Interviewer: What is the target?

Designer: It is a bacterial DUF4942 domain-containing protein, possibly just one domain of it. The site is largely helical, with a hydrophobic surface bordered by polar residues and charged loops.

Interviewer: The target sequence is MDEFLADSLRKMNAETGLLSVLSEQFRNSLDNNFHLFDKHAFRKHEPRQEGRNVLNASLWDIMSTGLSQYPRQLVEERSAEVRKGFYKLLEDEEFVHSITYSSNSVKQVRCRFTKAKAMFEEVFDAYPA

The starting design, an 82-residue minibinder, is RVRIIEFKNGNIIVFGAIYDDDDGIYIFAFEFYKKDDDGNIINVANEVSEAPKDDDIDELLKSMALKLAKKIQGDDGDYKEH

Predicted structure:
């Protein structure tokens, strides 16, 4: 088992209400991602791009995890900041490398999760609603 | 709609679909969780894919969830859908 990836995504106790929490986090994550990016969700793209690119599994991992944690209203309020942070990540050559090549080396996994987490924290945790 | 299948061994797959009306496609998303030795549930695999609009979308989505679970855990196993 890849302990780093498991620790970076989500880890939960089997507690009362587990299934409800999983369902809510999954729905919230999808709602947030599609609110922000519409058909470009989980794809590398440029701002205002018309055609959609292929789905990217590494972006799915980090964006679904990252946006599951914030309520929809906060994401709506900070949409411009989240989009700006996301496109700045796509200008970072180290980050793009970490989501482009399929190797699941600890280094590449650590890189994409660390950089994505820093972006989300800058957008949401520095200015809580 | 979010769907959940729980396997008898304690593994869980959470999955659902979003319809993109502009391009006429579904986006299927899947999160698979394994039970670790300490009893925690850990997300160990994720999948996202496109599917064209189809009359049997709910059946296709479930069949893909079960195929992913079999690929990861090595066996179909008994399950309950919640």

How do they meet?

Designer: The binder lays β-strands across target residues including L19, L22, F26, L55 and W60, near loops bearing R43 and R52. All the structures here are models, and the outcomes are computed from them rather than measured. Each variant is compared with the reference, the best design so far.

Interviewer: How is predicted binding affected by the binder mutations I12D and E47D together?

Designer: Very negatively. I12, on the second strand, rests against the target's L22. Aspartate loses that contact, and the binder shifts position. Position 47 only grazes the target's W60 either way. The likelier cause is putting a charge against a hydrophobic patch, though this variant cannot separate the mutations.

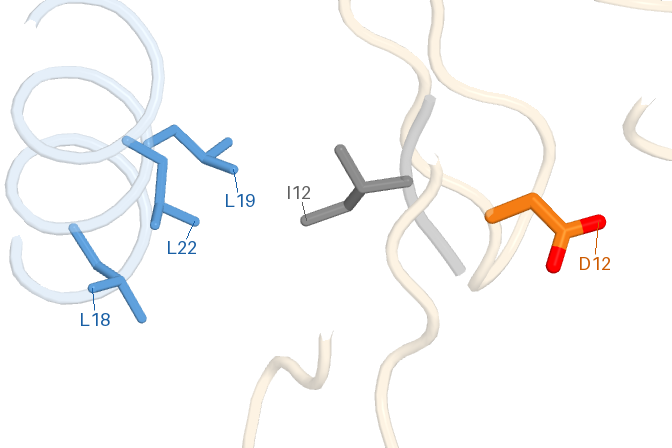
I12D beside the target's L18, L19 and L22, with the old side chain gray, the new one orange and target residues blue. Here and below, any dashes link polar atoms that lie close in one sampled model; some don't hold up in repeat predictions, and the text doesn't count them.

Interviewer: What do I41W and V48L do to predicted affinity?

Designer: They reduce it sharply. Both are on the fourth strand. I41 touches the target's L18 and makes a backbone hydrogen bond with M12, while tryptophan gives these up and lies against E15. Leucine at 48 keeps the target's L55 and W60 and adds F42, but the binder as a whole moves. The bulky tryptophan may be responsible, although neither mutation appears alone.

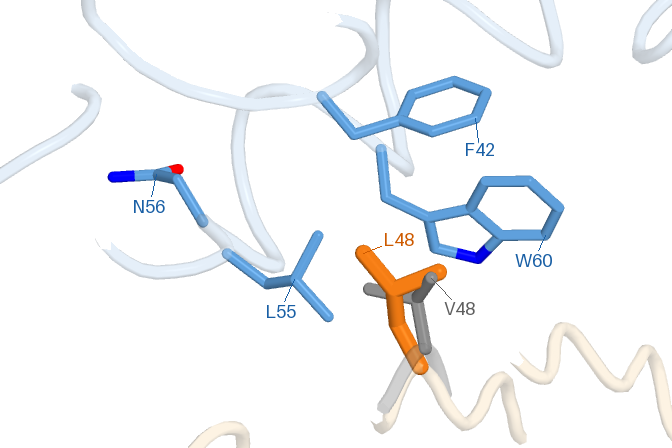
V48L with the target's F42, L55, N56 and W60.

Interviewer: Does I42Y raise, lower or preserve modelled binding?

Designer: It preserves it. The binder's I42, also on the fourth strand, leans on the target's K11, and tyrosine finds no lasting partner. That contact seems dispensable.

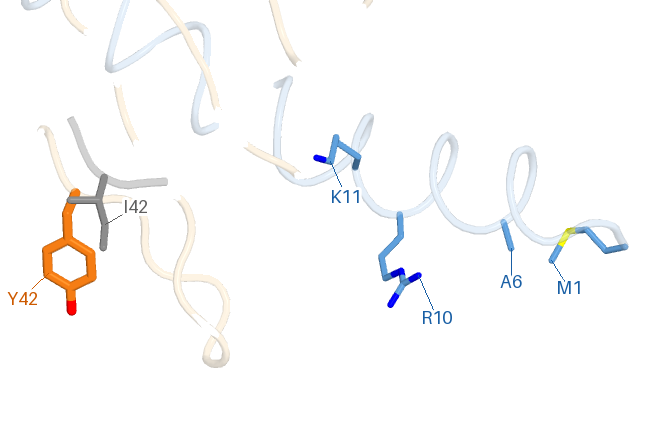
I42Y near the target's M1, A6, R10 and K11.

Interviewer: Is predicted binding lower or higher after V48I?

Designer: Higher. Valine touches the target's L55 and W60, and isoleucine keeps both while reaching F42. It adds one carbon and retains the β-branching that suits a strand, so it plausibly fills this hydrophobic pocket better. Leucine also reached F42, but its pairing with I41W prevents a fair comparison. V48I is carried forward in the new reference.

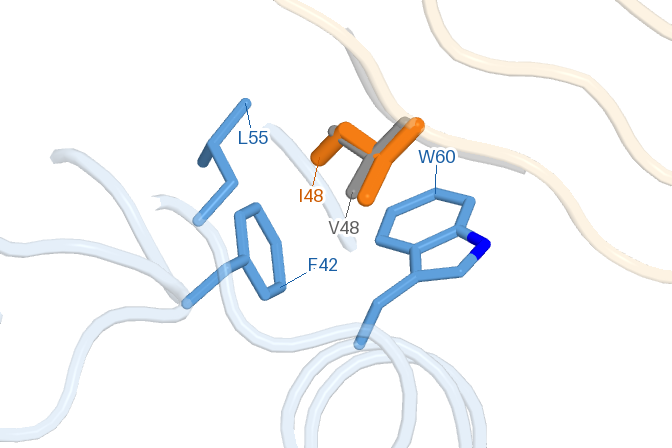
V48I among the target's F42, L55 and W60.

Interviewer: Tell me what E6P and E50P do to computed affinity.

Designer: They lower it greatly. E50, on the binder's fourth strand, forms salt bridges with the target's R43 and R52, whereas proline keeps only the contact with L55. On the first strand, position 6 loses its faint touch on the target's L19, and the binder settles differently. Proline lacks a backbone amide hydrogen, so disrupted strands could matter as much as the lost charge.

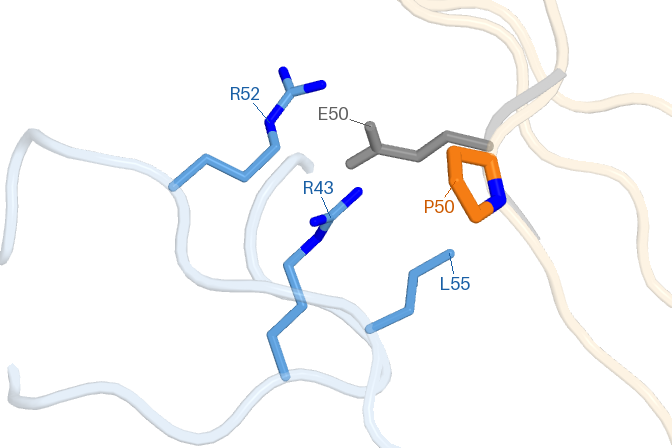
E50P with the target's R43, R52 and L55.

Interviewer: True or false: relative to the reference, F30I is predicted to favor binding.

Designer: False; it strongly disfavors it, and the variant has no reliably modelled placement on the target. F30, on the third strand, merely brushes the target's W60, so contacts don't explain this. Its ring may support the binder's own fold.

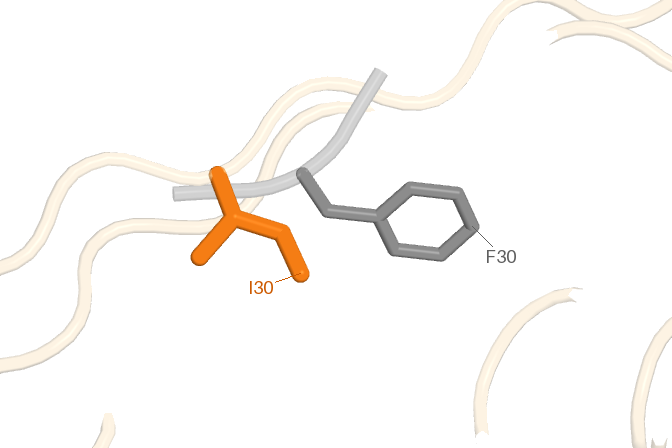
F30I, with no target residue close enough to be drawn.

Interviewer: How is modelled binding affected by I25R?

Designer: It isn't, really. The third-strand I25 lies against the target's R52, and arginine has no persistent contact. Some neighboring contacts lapse, while the binder's D22 meets the target's K39 and the F30 backbone hydrogen-bonds to W60. These changes may offset one another.

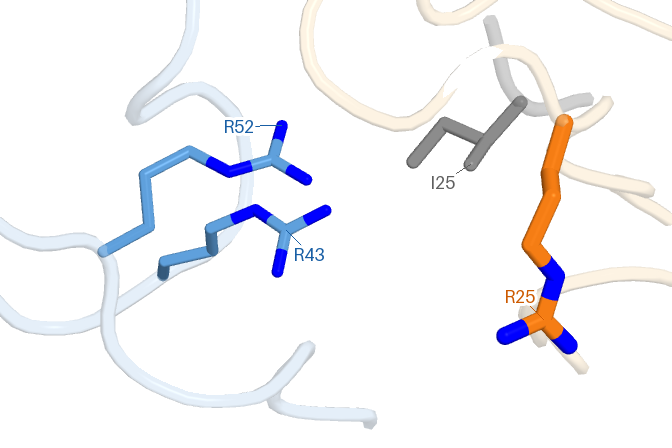
I25R near the target's R43 and R52.

Interviewer: What do D23Y and E47M do to expected affinity?

Designer: They leave it about where it is. D23, in a binder loop, has a salt bridge with the target's R52. Tyrosine lies against that arginine without the charge pairing, and the binder's I25 loses touch with it. Methionine at 47 skims the target's W60 as glutamate does. This particular salt bridge appears optional.

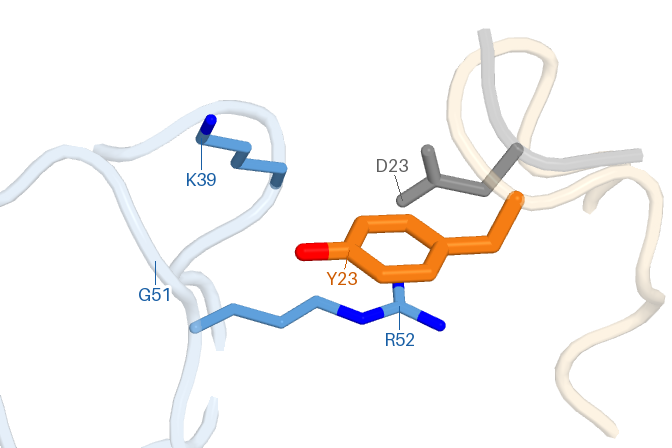
D23Y with the target's K39, G51 and R52.

Interviewer: Does E50R raise, lower or preserve predicted binding?

Designer: It lowers it. The salt bridges from position 50 to the target's R43 and R52 disappear, and arginine hardly reaches L55. The binder's D20 picks up R43, but D23 and I25 no longer rest against R52. A positive charge probably sits poorly beside these arginines, and as with proline, their acidic partner is gone.

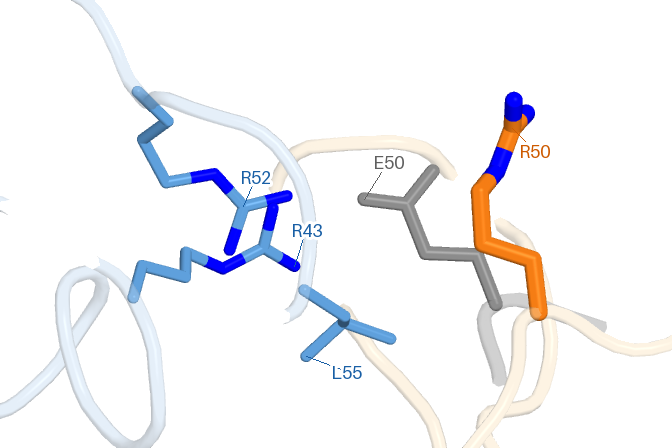
E50R with the target's R43, R52 and L55.

Interviewer: Is computed binding lower or higher after V14T?

Designer: Much lower. V14, on the second strand, nestles against the target's L22 and F26, and with threonine the predicted arrangement becomes uncertain. The shapes are similar, but a hydroxyl replaces a methyl. Burying that polar group among hydrophobic side chains is probably costly.

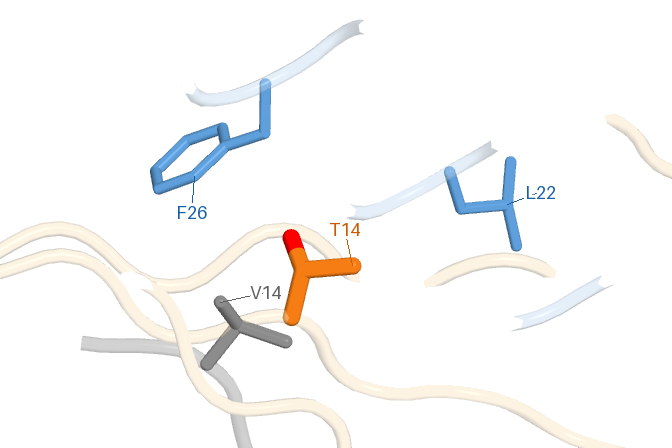
V14T beside the target's L22 and F26.

Interviewer: Tell me what A17K and E31K do to predicted affinity.

Designer: They raise it. Position 17, on the second strand, has no consistent target contact before or after. On the third strand, E31 touches the target's F26 in the reference. Lysine keeps that, adds W60 and hydrogen-bonds to S64 and T65. Its carbon chain suits the aromatic rings while its amino group reaches the hydroxyls.

Elsewhere, the binder's F30 gains a backbone bond to W60 and D22 meets K39, while I25, I27 and A29 shed contacts. E31K looks the likelier contributor, but it isn't isolated. Both lysines join V48I in the reference.

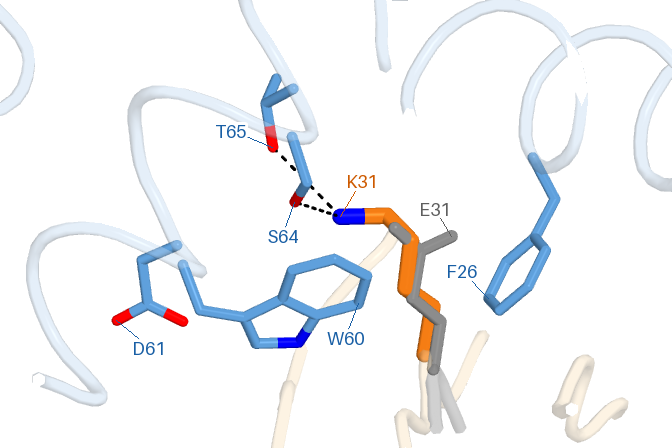
E31K with the target's F26, W60, D61, S64 and T65.

Interviewer: True or false: relative to this reference, I42N would favor modelled binding.

Designer: False; it is essentially unaffected. Here neither isoleucine nor asparagine keeps hold of the target. Together with the tyrosine result, that suggests a permissive position.

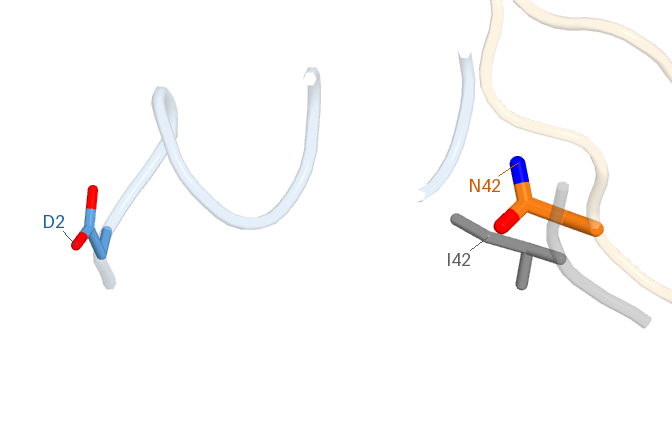
I42N near the target's D2.

Interviewer: How is predicted binding affected by E47R?

Designer: Hardly at all. In this reference, the binder's E47 hydrogen-bonds to the target's W60 through its backbone, and arginine does the same. That probably explains why even a charge reversal passes unnoticed.

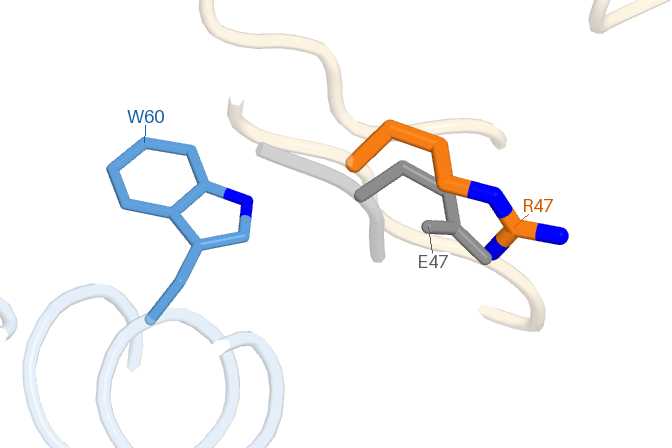
E47R beside the target's W60.

Interviewer: What do D22N and Y33H do to computed affinity?

Designer: They leave it much the same. Asparagine in the binder's loop still touches the target's K39, so the charge seems unnecessary. Histidine on the third strand still meets the target's L22, where a smaller ring appears sufficient. The binder's E50 also gains contact with L55.

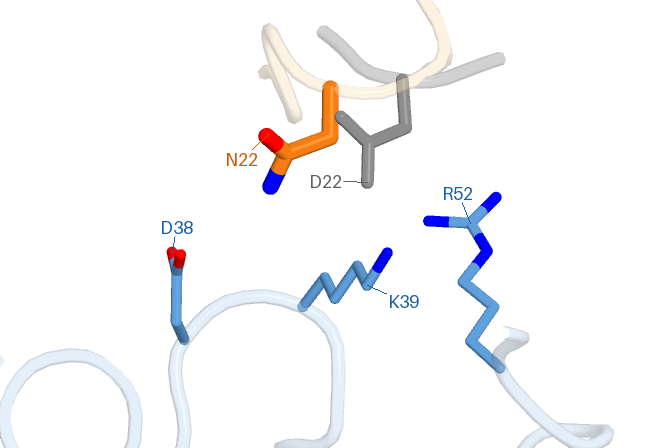
D22N with the target's D38, K39 and R52.

Interviewer: Do F30Y and E47A raise, lower or preserve expected binding?

Designer: They preserve it. Both positions keep their backbone hydrogen bonds to the target's W60, though the binder's D22 drifts from K39. Tyrosine is tolerated at 30 where isoleucine was not, on an earlier reference, which fits a need for an aromatic ring.

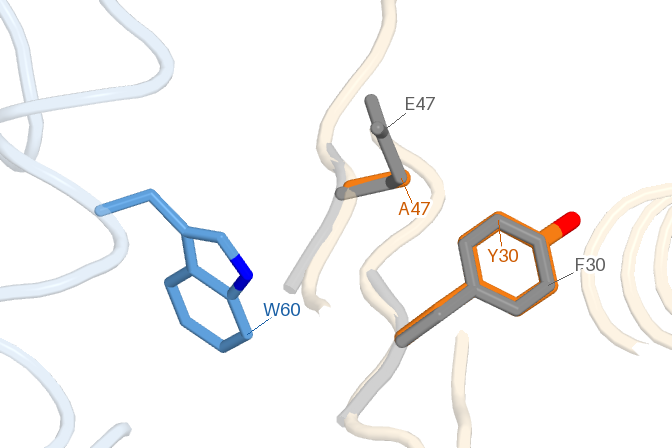
F30Y and E47A near the target's W60.

Interviewer: Is predicted binding lower or higher after K31G and N40D?

Designer: Far lower, with no dependable model of the complex. Glycine removes the side chain that spans the target's F26 and W60 and bonds to S64 and T65, and it may loosen the strand too. N40, on the fourth strand, has no stable target contact in the reference. I suspect K31G, but N40D cannot be excluded.

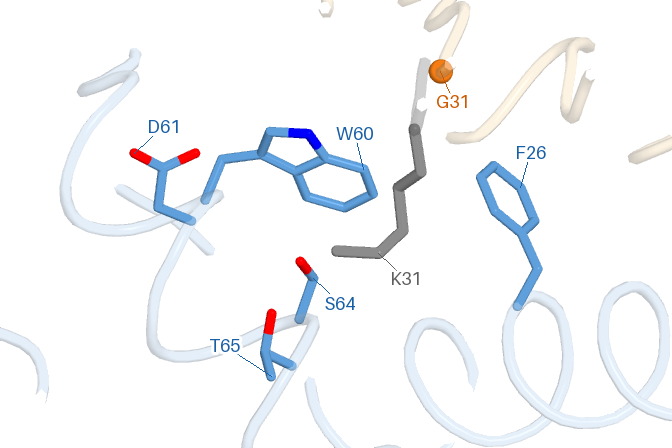
K31G laid onto the reference's pose, with the target's F26, W60, D61, S64 and T65.

Interviewer: Tell me what E47D alone does to modelled affinity.

Designer: It leaves it essentially unchanged. The shorter acid keeps the backbone bond to the target's W60. Although the reference differs now, this supports I12D as the damaging mutation in the first variant.

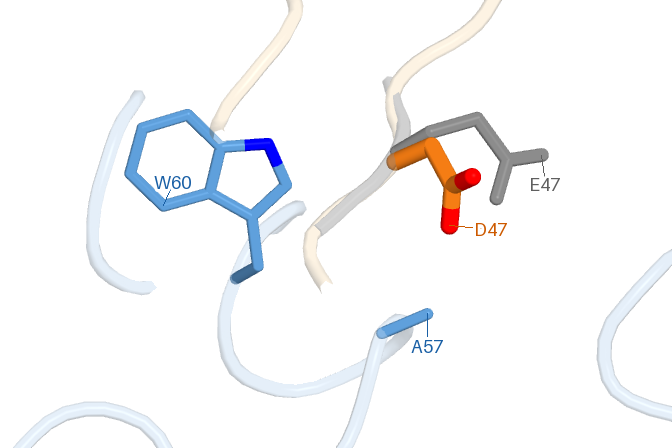
E47D near the target's A57 and W60.

Interviewer: True or false: relative to the reference, A29E is predicted to favor binding.

Designer: False; it disfavors it heavily. The small A29, on the third strand, sits against the target's W60, and with glutamate the binder cannot be placed with confidence. A larger, charged side chain probably has neither room nor a partner in these hydrophobic surroundings.

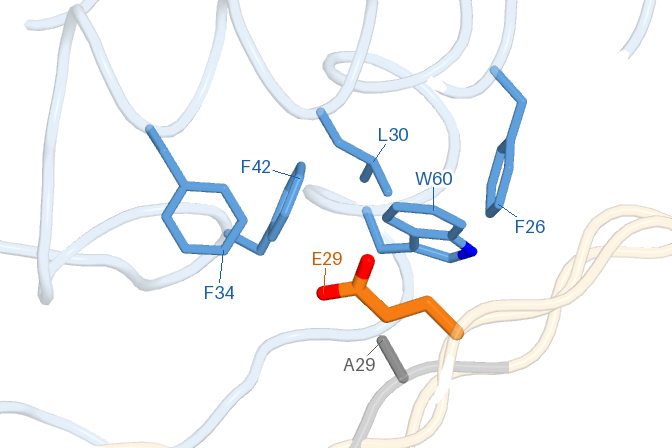
A29E among the target's F26, L30, F34, F42 and W60.

Interviewer: How is computed binding affected by I27V?

Designer: Not noticeably. Both side chains touch the target's L55 from the third strand, so the smaller hydrophobic residue seems enough. The binder's E50 gains contact with L55, while D22 loses K39.

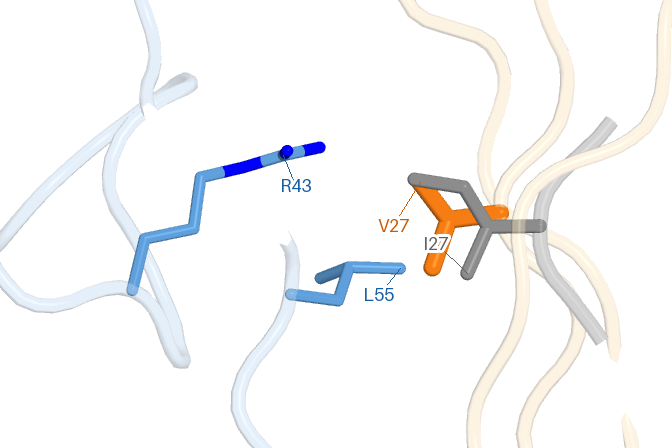
I27V with the target's R43 and L55.

Interviewer: Which design is best overall?

Designer: The one carrying V48I, A17K and E31K. It is predicted to bind far better than the starting design, with a confidently modelled interface.

Its sequence is RVRIIEFKNGNIIVFGKIYDDDDGIYIFAFKFYKKDDDGNIINVANEISEAPKDDDIDELLKSMALKLAKKIQGDDGDYKEH

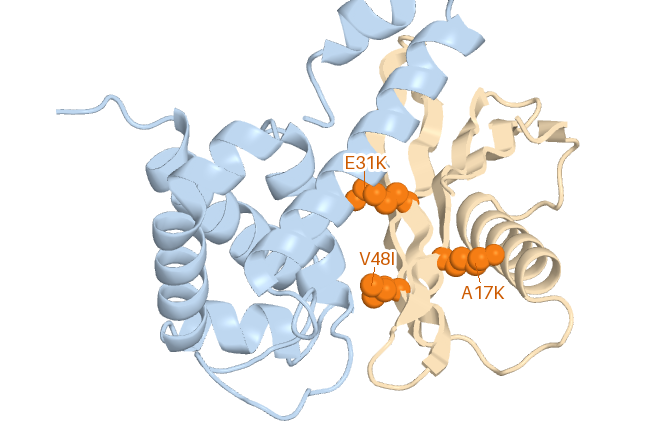
The final complex, with the target pale blue, the binder pale orange and the side chains that differ from the start as orange spheres.

Interviewer: What does this target want from a binder?

Designer: The predictions favor strands with a closely fitting hydrophobic face. The binder's I12 and V14 cover the target's L22 and its neighbors, a small A29 sits against W60, and isoleucine at 48 reaches F42, L55 and W60. At 31 they favor lysine, which joins aromatic contacts to hydrogen bonds with S64 and T65, though its gain comes paired with A17K. Position 30 seems to need an aromatic ring.

Near the target's arginines, glutamate at binder position 50 is preferred to arginine, although in the final model it is D20 and D23 that pair with R52. Positions 42 and 47 accept varied side chains, and 22, 23, 25, 27 and 33 tolerate the replacements tried.

The predictions argue against polar or charged groups at 12, 14 and 29, isoleucine at 30 and a positive charge at 50. With less certainty, because those mutations come in pairs, they also discourage prolines in the strands, tryptophan at 41 and glycine at 31.